Nanobody designs against an SMI1/KNR4 family protein

The target is an SMI1/KNR4 family protein from Bacillales.

Target sequence: MDIELATFIDNGNLKQYTQNKIHSQNSVYGQFNDEVKSIDIGAWEVKYIDDLDGGYLYLYLPAEINKSIGGYGEVTEFLVRNQNGKLVIVDWYTGSKDSYDFIVRGENVKIHNPNIWNESEWVMELDSLEY

Starting nanobody, numbered sequentially along the chain: QVQLQESGGGLVQPGGSLRLSCSASGSLDKFLLVGWYRQALGKQRELVANITPGGYTYYIDSVKGRFTISRDNAKNMVYLQMNSLKPEDTAVYFCNALELVSLLLLEFEDYWGQGTQVTVSS

This is the structural model for those sequences.
Amino acid sequence: MDIELATFIDNGNLKQYTQNKIHSQNSVYGQFNDEVKSIDIGAWEVKYIDDLDGGYLYLYLPAEINKSIGGYGEVTEFLVRNQNGKLVIVDWYTGSKDSYDFIVRGENVKIHNPNIWNESEWVMELDSLEY
Amino acid sequence: QVQLQESGGGLVQPGGSLRLSCSASGSLDKFLLVGWYRQALGKQRELVANITPGGYTYYIDSVKGRFTISRDNAKNMVYLQMNSLKPEDTAVYFCNALELVSLLLLEFEDYWGQGTQVTVSS
């Protein structure tokens, strides 16, 4: 149910969001999942961004999703922070119009705030839209 | 499956230097991050430094200015130059590589070497 997420995400709100995102993708993916042939990671980038809390990594991952018939490109972004000697994901976003993130969070949400999942008002507003 | 092997550890006096090497059995190009972790006796393993395929580096605060990570893609090697060593740097040092296995499922896999002991003692 949630086996693969436990070691890379510590924030409880992001865990729940991520489980919903993956569950939603598996529902659609279960209908069409057998057609994915490969995923090619493009010219990806990683940047260190210094902030008052010891900084974070920004990961930019362009990917080509190849299927039995056709394929598509999309970009997934991650914010990653060192917490007690372990790298953890503190946010992630896939920027296509059909993505869970775009539908739930909207097109104007740029991934730049490593503390967004600690912002109670934003999380509560988001929860009202996910279901 | 890529295998990682560390070398270069040893006993050194405070203020001394060591250079750790990590040899990979295959190309490092598929990994999002390669780097070094360390584990002192009785403590959790902690990140020390990472380097990306493009050469961007990250260091924890306690080693900034003293340690330098580098990579040689042609030789499939990663290095950690450790200068101005302190007793607090005593640990087993592990080479690590992080692979994205499934973007759709947010699955990552860590590859680890067996570790090399660094002891900083007067």

All structures here are computed, and every effect on binding is a prediction drawn from them, not a measurement.

The first design, L32S+L105I+F108I, is predicted to diminish binding greatly. In the starting nanobody, L32 of CDR1 rests against target W44 and L61. In CDR3, F108 sits against target F8, F78 and I89, while L105 only grazes target I22 and N26. The mutant has no reliable pose. Shrinking two hydrophobic contact residues is a plausible cause, but the three mutations cannot be judged separately. The starting nanobody remains the parent sequence.

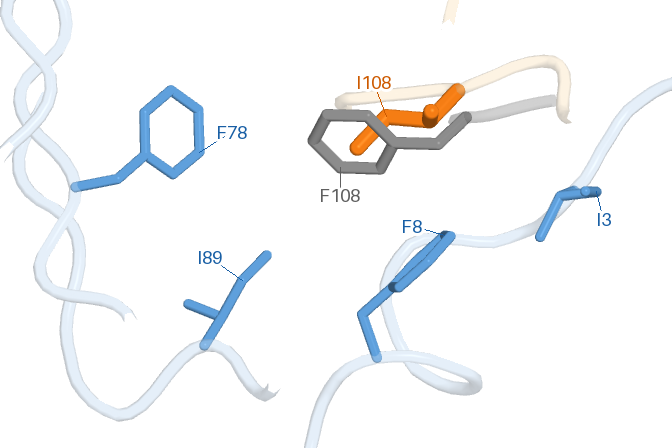
F108I beside target I3, F8, F78 and I89, with the old side chain in gray, the new one in orange and target residues in blue. Each close-up shows one of several predicted models, with close polar atoms joined by dashes; the text counts only contacts that most of the models share.

With L105N alone, the modelled interaction gets stronger. Asparagine, like the leucine before it, makes only glancing contact with I22 and N26 on a target helix, so no new contact accounts for the gain. A polar amide may suit this lightly engaged spot better than a hydrocarbon side chain that finds little to cover it. This design becomes the parent sequence.

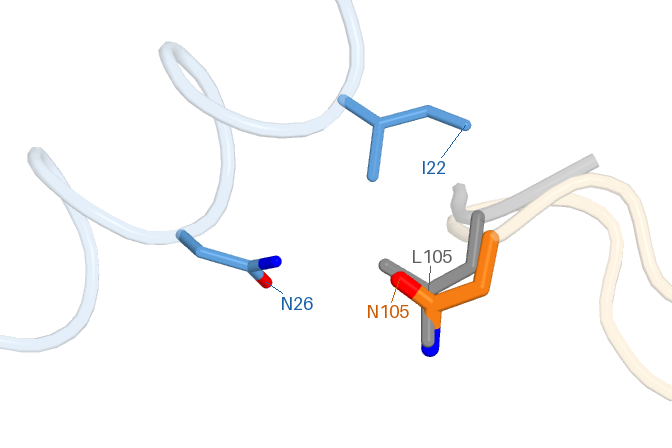
L105N with target I22 and N26.

L104I in CDR3 leaves predicted binding essentially unchanged. The leucine lies against target V36 and I39. Isoleucine keeps V36, gives up I39 and forms a hydrogen bond from its backbone to target Q25, while binder L100 loses contact with target L61. These changes may roughly cancel. The parent sequence keeps L104.

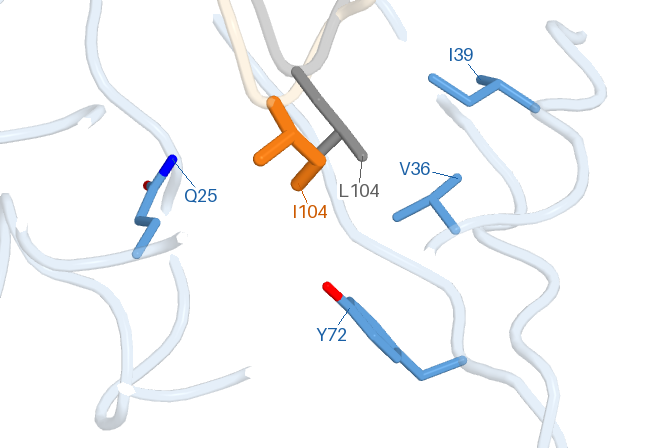
L104I with target Q25, V36, I39 and Y72.

D29L+Y56W+L106M is expected to hurt binding badly. In the parent sequence, D29 of CDR1 brushes target W44, Y56 of CDR2 leans on target V46, and L106 of CDR3 nestles among target F78, I89 and W92. The model cannot place the mutant with confidence. Any of the mutations could be responsible, including the swap of a branched leucine for a longer, flexible methionine in that hydrophobic cluster. None is kept.

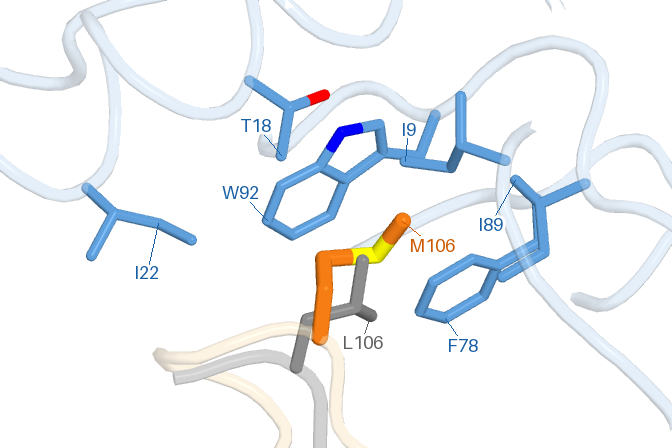
L106M with target I9, T18, I22, F78, I89 and W92.

Y56K makes the nanobody less likely to bind, by the model. The tyrosine ring rests on V46 in a target strand, whereas lysine hardly reaches it. A flexible, charged side chain is probably a poor substitute for a broad ring against this nonpolar residue. Y56 stays.

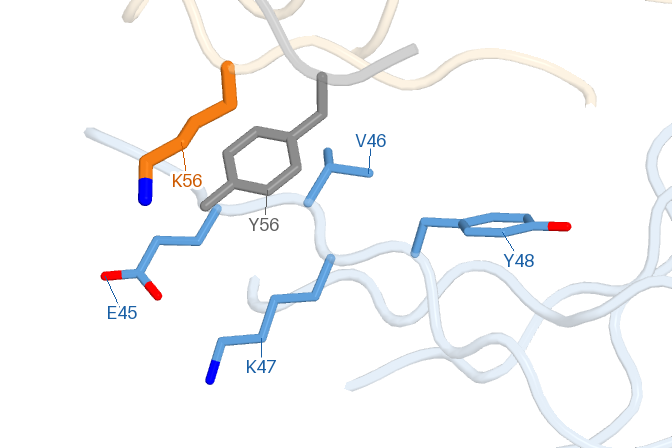
Y56K with target E45, V46, K47 and Y48.

For K30S in CDR1, predicted binding is about the same. Both lysine and serine merely skim target W44, which suggests that the long, positive side chain contributes little. Binder L100 again loses contact with target L61, with no evident cost. The mutation is not carried forward.

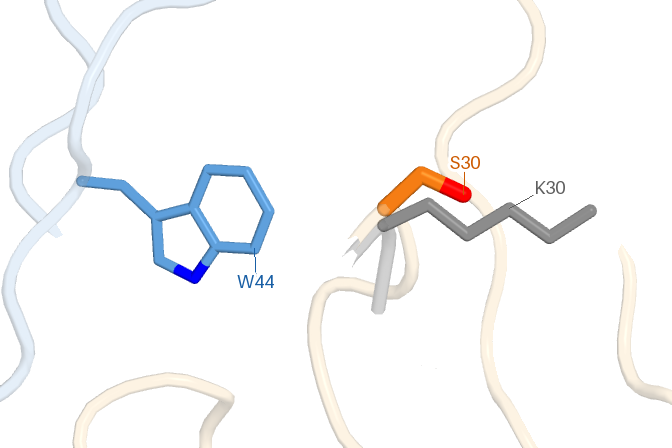
K30S with target W44.

Under L106Y, the modelled interaction gets much weaker. Leucine fits against target F78, I89 and W92, but with tyrosine there is no dependable pose to inspect. The likely reason is that this hydrophobic pocket cannot accommodate a larger, rigid ring tipped with a hydroxyl. The parent sequence keeps its leucine.

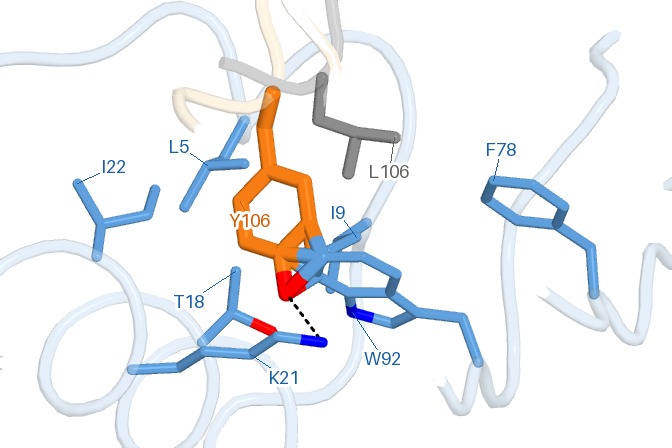
L106Y with target L5, I9, T18, K21, I22, F78 and W92.

L106V is predicted to diminish binding. Valine still meets target F78 and W92 but no longer reaches I89, and a new contact between binder F108 and target F78 does not make up the difference. Together with the tyrosine result, this suggests a pocket that is selective for size and shape: valine underfills it, and tyrosine is too bulky or too polar. L106 is retained.

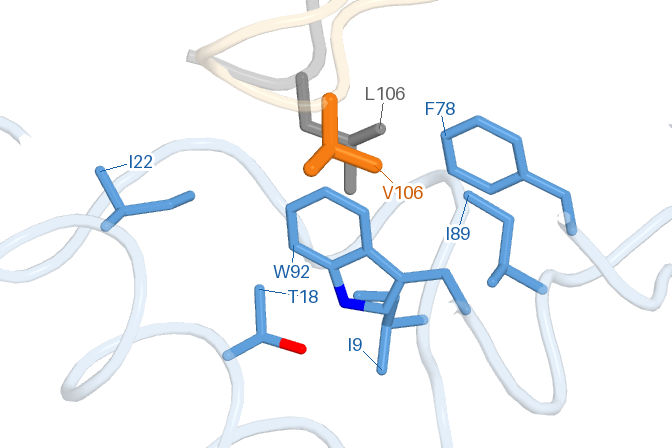
L106V with target I9, T18, I22, F78, I89 and W92.

The design P53Y+L104M+F108T is far less likely to bind, by the model. In the parent sequence, P53 of CDR2 sits against target W44, L104 against target V36 and I39, and F108 against target I89. No trustworthy pose emerges for the mutant. Replacing proline may alter the shape of CDR2, and threonine offers much less nonpolar surface than phenylalanine, but the loss cannot be assigned to one site. The design is set aside.

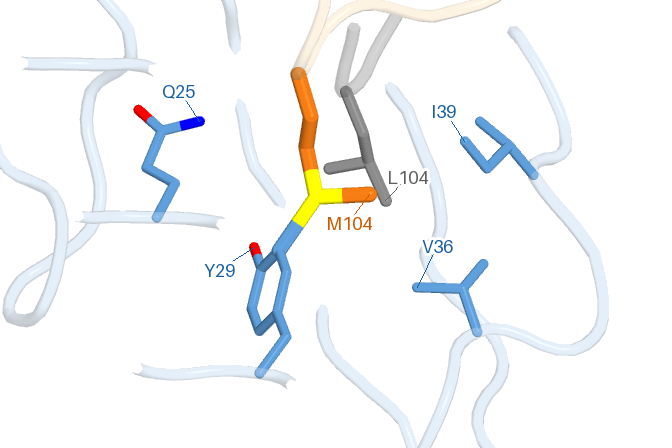
L104M with target Q25, Y29, V36 and I39.

Y111F is expected neither to help nor to hurt. This CDR3 position has no consistent contact with the target as either residue, so removing the hydroxyl costs no interaction. The contact of binder L100 with target L61 drops out, as in the earlier neutral designs. The parent sequence is unchanged.

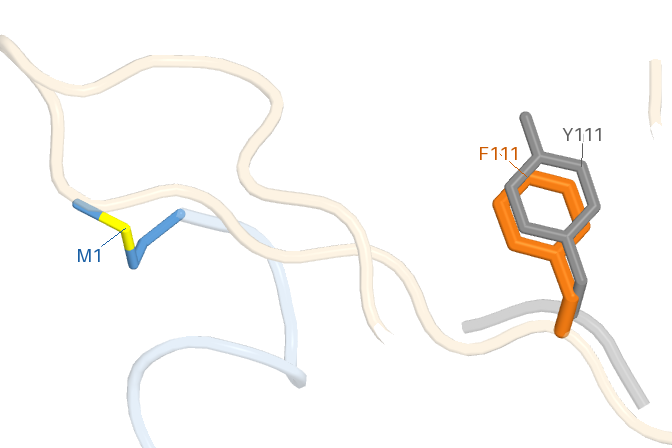
Y111F with target M1.

Predicted binding is reduced for D29L+F31I+L104F. CDR1 positions 29 and 31 only graze target W44, before and after. Phenylalanine at 104 trades target V36 and I39 for target Y29 and a backbone hydrogen bond to Q25. Elsewhere, binder L100 gains target I41 and binder F108 gains target F78. The contacts do not clearly explain the decline, and they show that added hydrophobic contacts need not improve a prediction. These mutations are dropped.

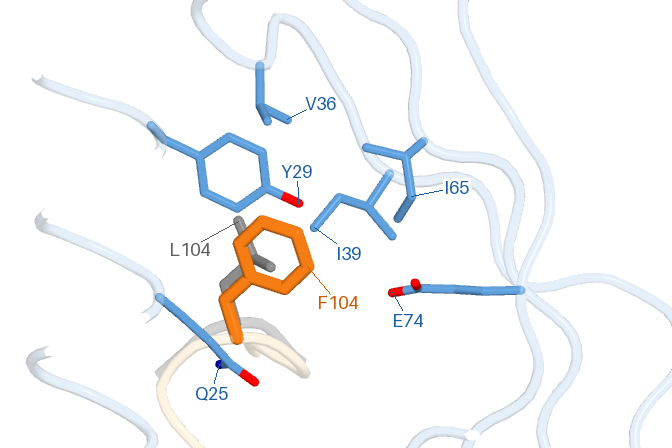
L104F with target Q25, Y29, V36, I39, I65 and E74.

D29S+Y58M+S102N is predicted to boost binding. Serine 29 lightly touches target A43 as well as W44, and CDR3 position 102 still has no stable contact. In CDR2, Y58 lay against target Y48, L57 and N82, whereas methionine settles on target L87.

The whole nanobody shifts. Binder L33 gains target L87, P53 gains target V46 and L100 gains target W44. Framework residue L47 loses both its contact with target L87 and its backbone hydrogen bond with target G85, and binder Y56 leaves target V46. The gain may come from this reseating, and no single mutation can take the credit. All three enter the parent sequence.

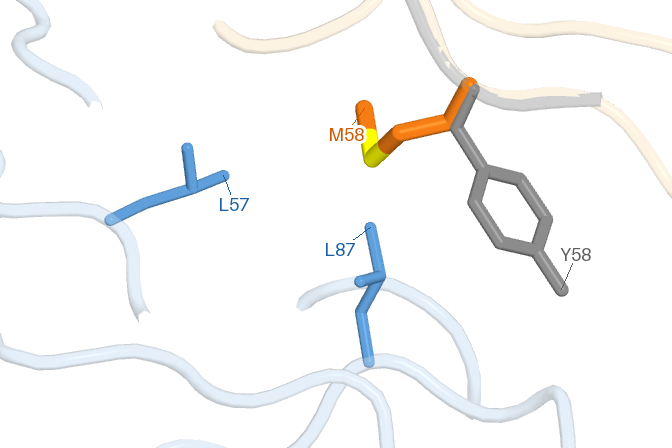
Y58M with target L57 and L87, the old binder overlaid on the new pose.

With T52K in CDR2, the modelled interaction gets far weaker. Threonine rests on target V46. Lysine keeps that contact, adds W44 and hydrogen bonds to the W44 backbone, but the pose moves. Binder L33 goes from target L87 to W44 and V46, and binder Y37 takes up L87. Binder P53 loses target V46, and Y56 loses target Y48. The long, charged side chain seems to fit only by disturbing its neighbours, at a cost its hydrogen bond does not repay. T52 stays.

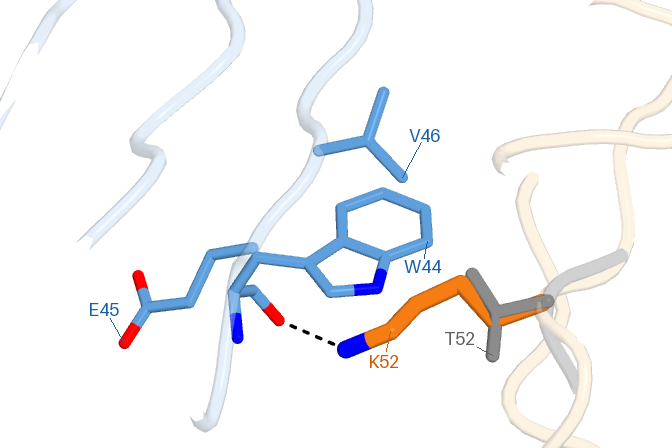
T52K with target W44, E45 and V46, the old binder overlaid on the new pose.

S29D+L32I+N105T is expected to hurt binding severely. Aspartate 29 loses the light touch on target A43, and isoleucine 32 keeps target W44 but loses L59. In the current parent sequence, N105 lies against target I22 and hydrogen bonds to target N26; threonine lacks that bond and scarcely meets I22. The pose also shifts, separating binder L33, P53 and Y56 from target L87, V46 and L57, respectively. Binder M58 picks up target L57, and L103 and F108 pick up target F78. Losses in several loops could add up, though their shares are unknown. The design is not kept.

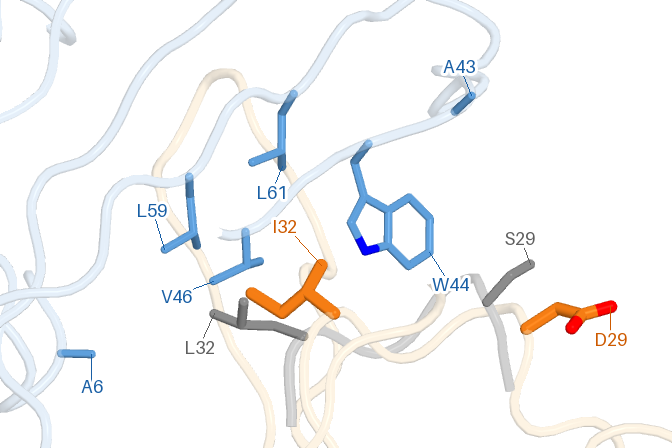
L32I and S29D with target A6, A43, W44, V46, L59 and L61.

Predicted binding is improved by G55D. Neither glycine nor aspartate at this CDR2 position holds a contact with the target, and binder P53 and Y56 lose their contacts with target V46 and Y48. The contacts therefore do not explain the gain. Aspartate might restrict the shape of the loop, but that is conjecture. G55D joins the parent sequence.

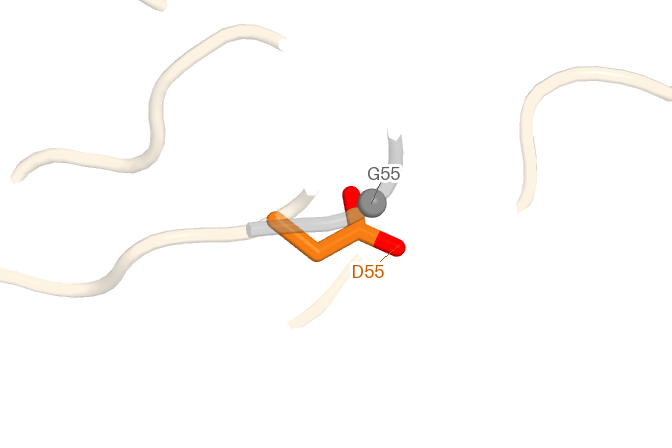
G55D, with no target residue near enough to be drawn.

E109Q makes no appreciable difference to the modelled interaction. Neither glutamate nor glutamine at this CDR3 position engages the target consistently, so the negative charge appears to matter little. The parent sequence keeps E109.

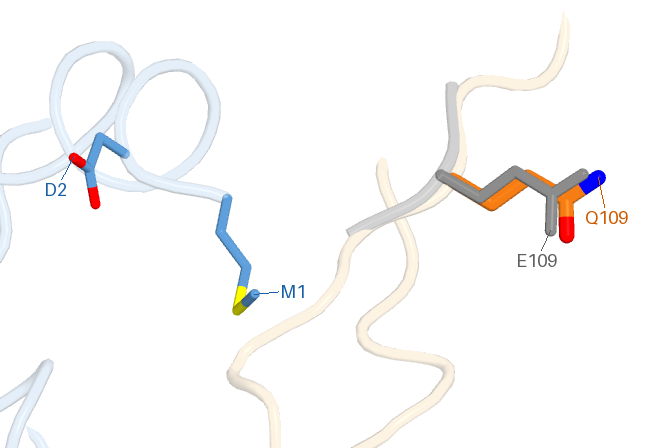
E109Q with target M1 and D2.

N50M in CDR2 is predicted to diminish binding sharply. Asparagine hydrogen bonds to the backbone of G85 in a target loop. Methionine cannot replace that bond and instead lies against target L57 and L87, and the nanobody moves. Binder L47 regains its backbone bond with target G85 and its contact with L87, and binder L32 reaches target L61. However, binder L32 and L33 both leave target L87, and S29 loses a backbone hydrogen bond with target W44. The small amide probably helps set the pose in a way that extra hydrophobic surface cannot. N50 is retained.

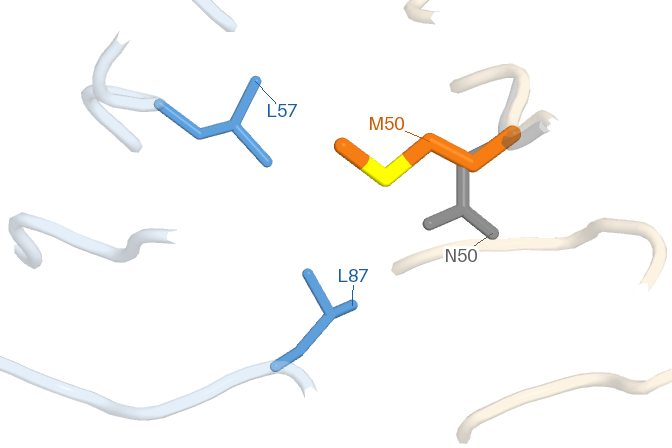
N50M with target L57 and L87, the old binder overlaid on the new pose.

Y56H+L98S+L104E leaves the nanobody much less likely to bind, by the model. In the parent sequence, Y56 lies against target I49, D51, L57 and N82 and hydrogen bonds to D51. Histidine meets only Y48 and L57 and lacks that bond. Serine at CDR3 position 98 loses the leucine's contact with target F8. Glutamate 104 keeps the backbone bond to target Q25 and adds a side-chain bond to it, but gives up target Y29 and I39 and brings a negative charge close to target E74. Binder S29 also loses its bond with target W44, and L103 loses target I41. Lost nonpolar contact and charge repulsion are both plausible causes, and this design does not separate them. It is not adopted.

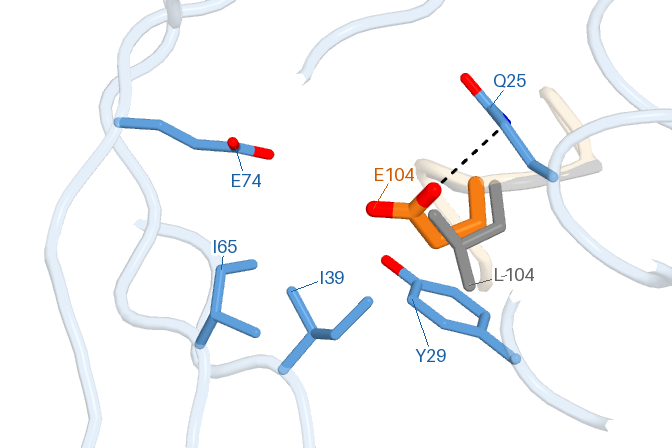
L104E with target Q25, Y29, I39, I65 and E74.

The best design overall is the last parent sequence, D29S+G55D+Y58M+S102N+L105N. It has a confidently modelled interface and is predicted to bind far better than the starting nanobody.

Final sequence: QVQLQESGGGLVQPGGSLRLSCSASGSLSKFLLVGWYRQALGKQRELVANITPGDYTMYIDSVKGRFTISRDNAKNMVYLQMNSLKPEDTAVYFCNALELVNLLNLEFEDYWGQGTQVTVSS

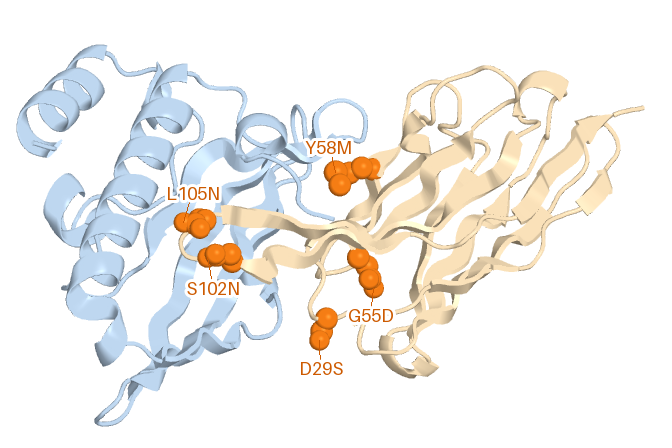
The final complex, with the target in pale blue, the binder in pale orange and side chains that differ from the start as orange spheres.

For this target, the predictions favor a hydrophobic CDR3 with closely matched side chains. The clearest preference is leucine at binder 106, against target L5, F78, I89 and W92, where both valine and tyrosine fare worse. Around it, binder F108 covers target F8 and I89, L98 meets F8, L100 meets W44 and L61, and L103 meets I41 and T76, although none of these is tested alone. Binder 104, by target Y29 and I39, accepts leucine or isoleucine, and an acidic residue there risks repulsion from target E74. Binder 105 does better with asparagine than leucine, and in the final model it hydrogen bonds to target N26.

In CDR2, the predictions favor asparagine at 50 for its bond to the target G85 backbone, a compact threonine at 52, and tyrosine at 56, which covers target I49, L57 and N82 and bonds to D51. Aspartate is favored over glycine at 55, for reasons the contacts do not reveal. Binder L32 and P53 rest on target W44, with backbone hydrogen bonds to it from S29 and K30, while L32, L33 and M58 gather on target L87. S29, M58 and N102 are supported only as a group.

The predictions argue against lysine at binder 52 or 56, methionine at 50, and making several hydrophobic contact residues smaller or more polar at once. The single mutations tried at binder 30, 109 and 111, which have little side-chain contact with the target, leave predicted binding about where it was.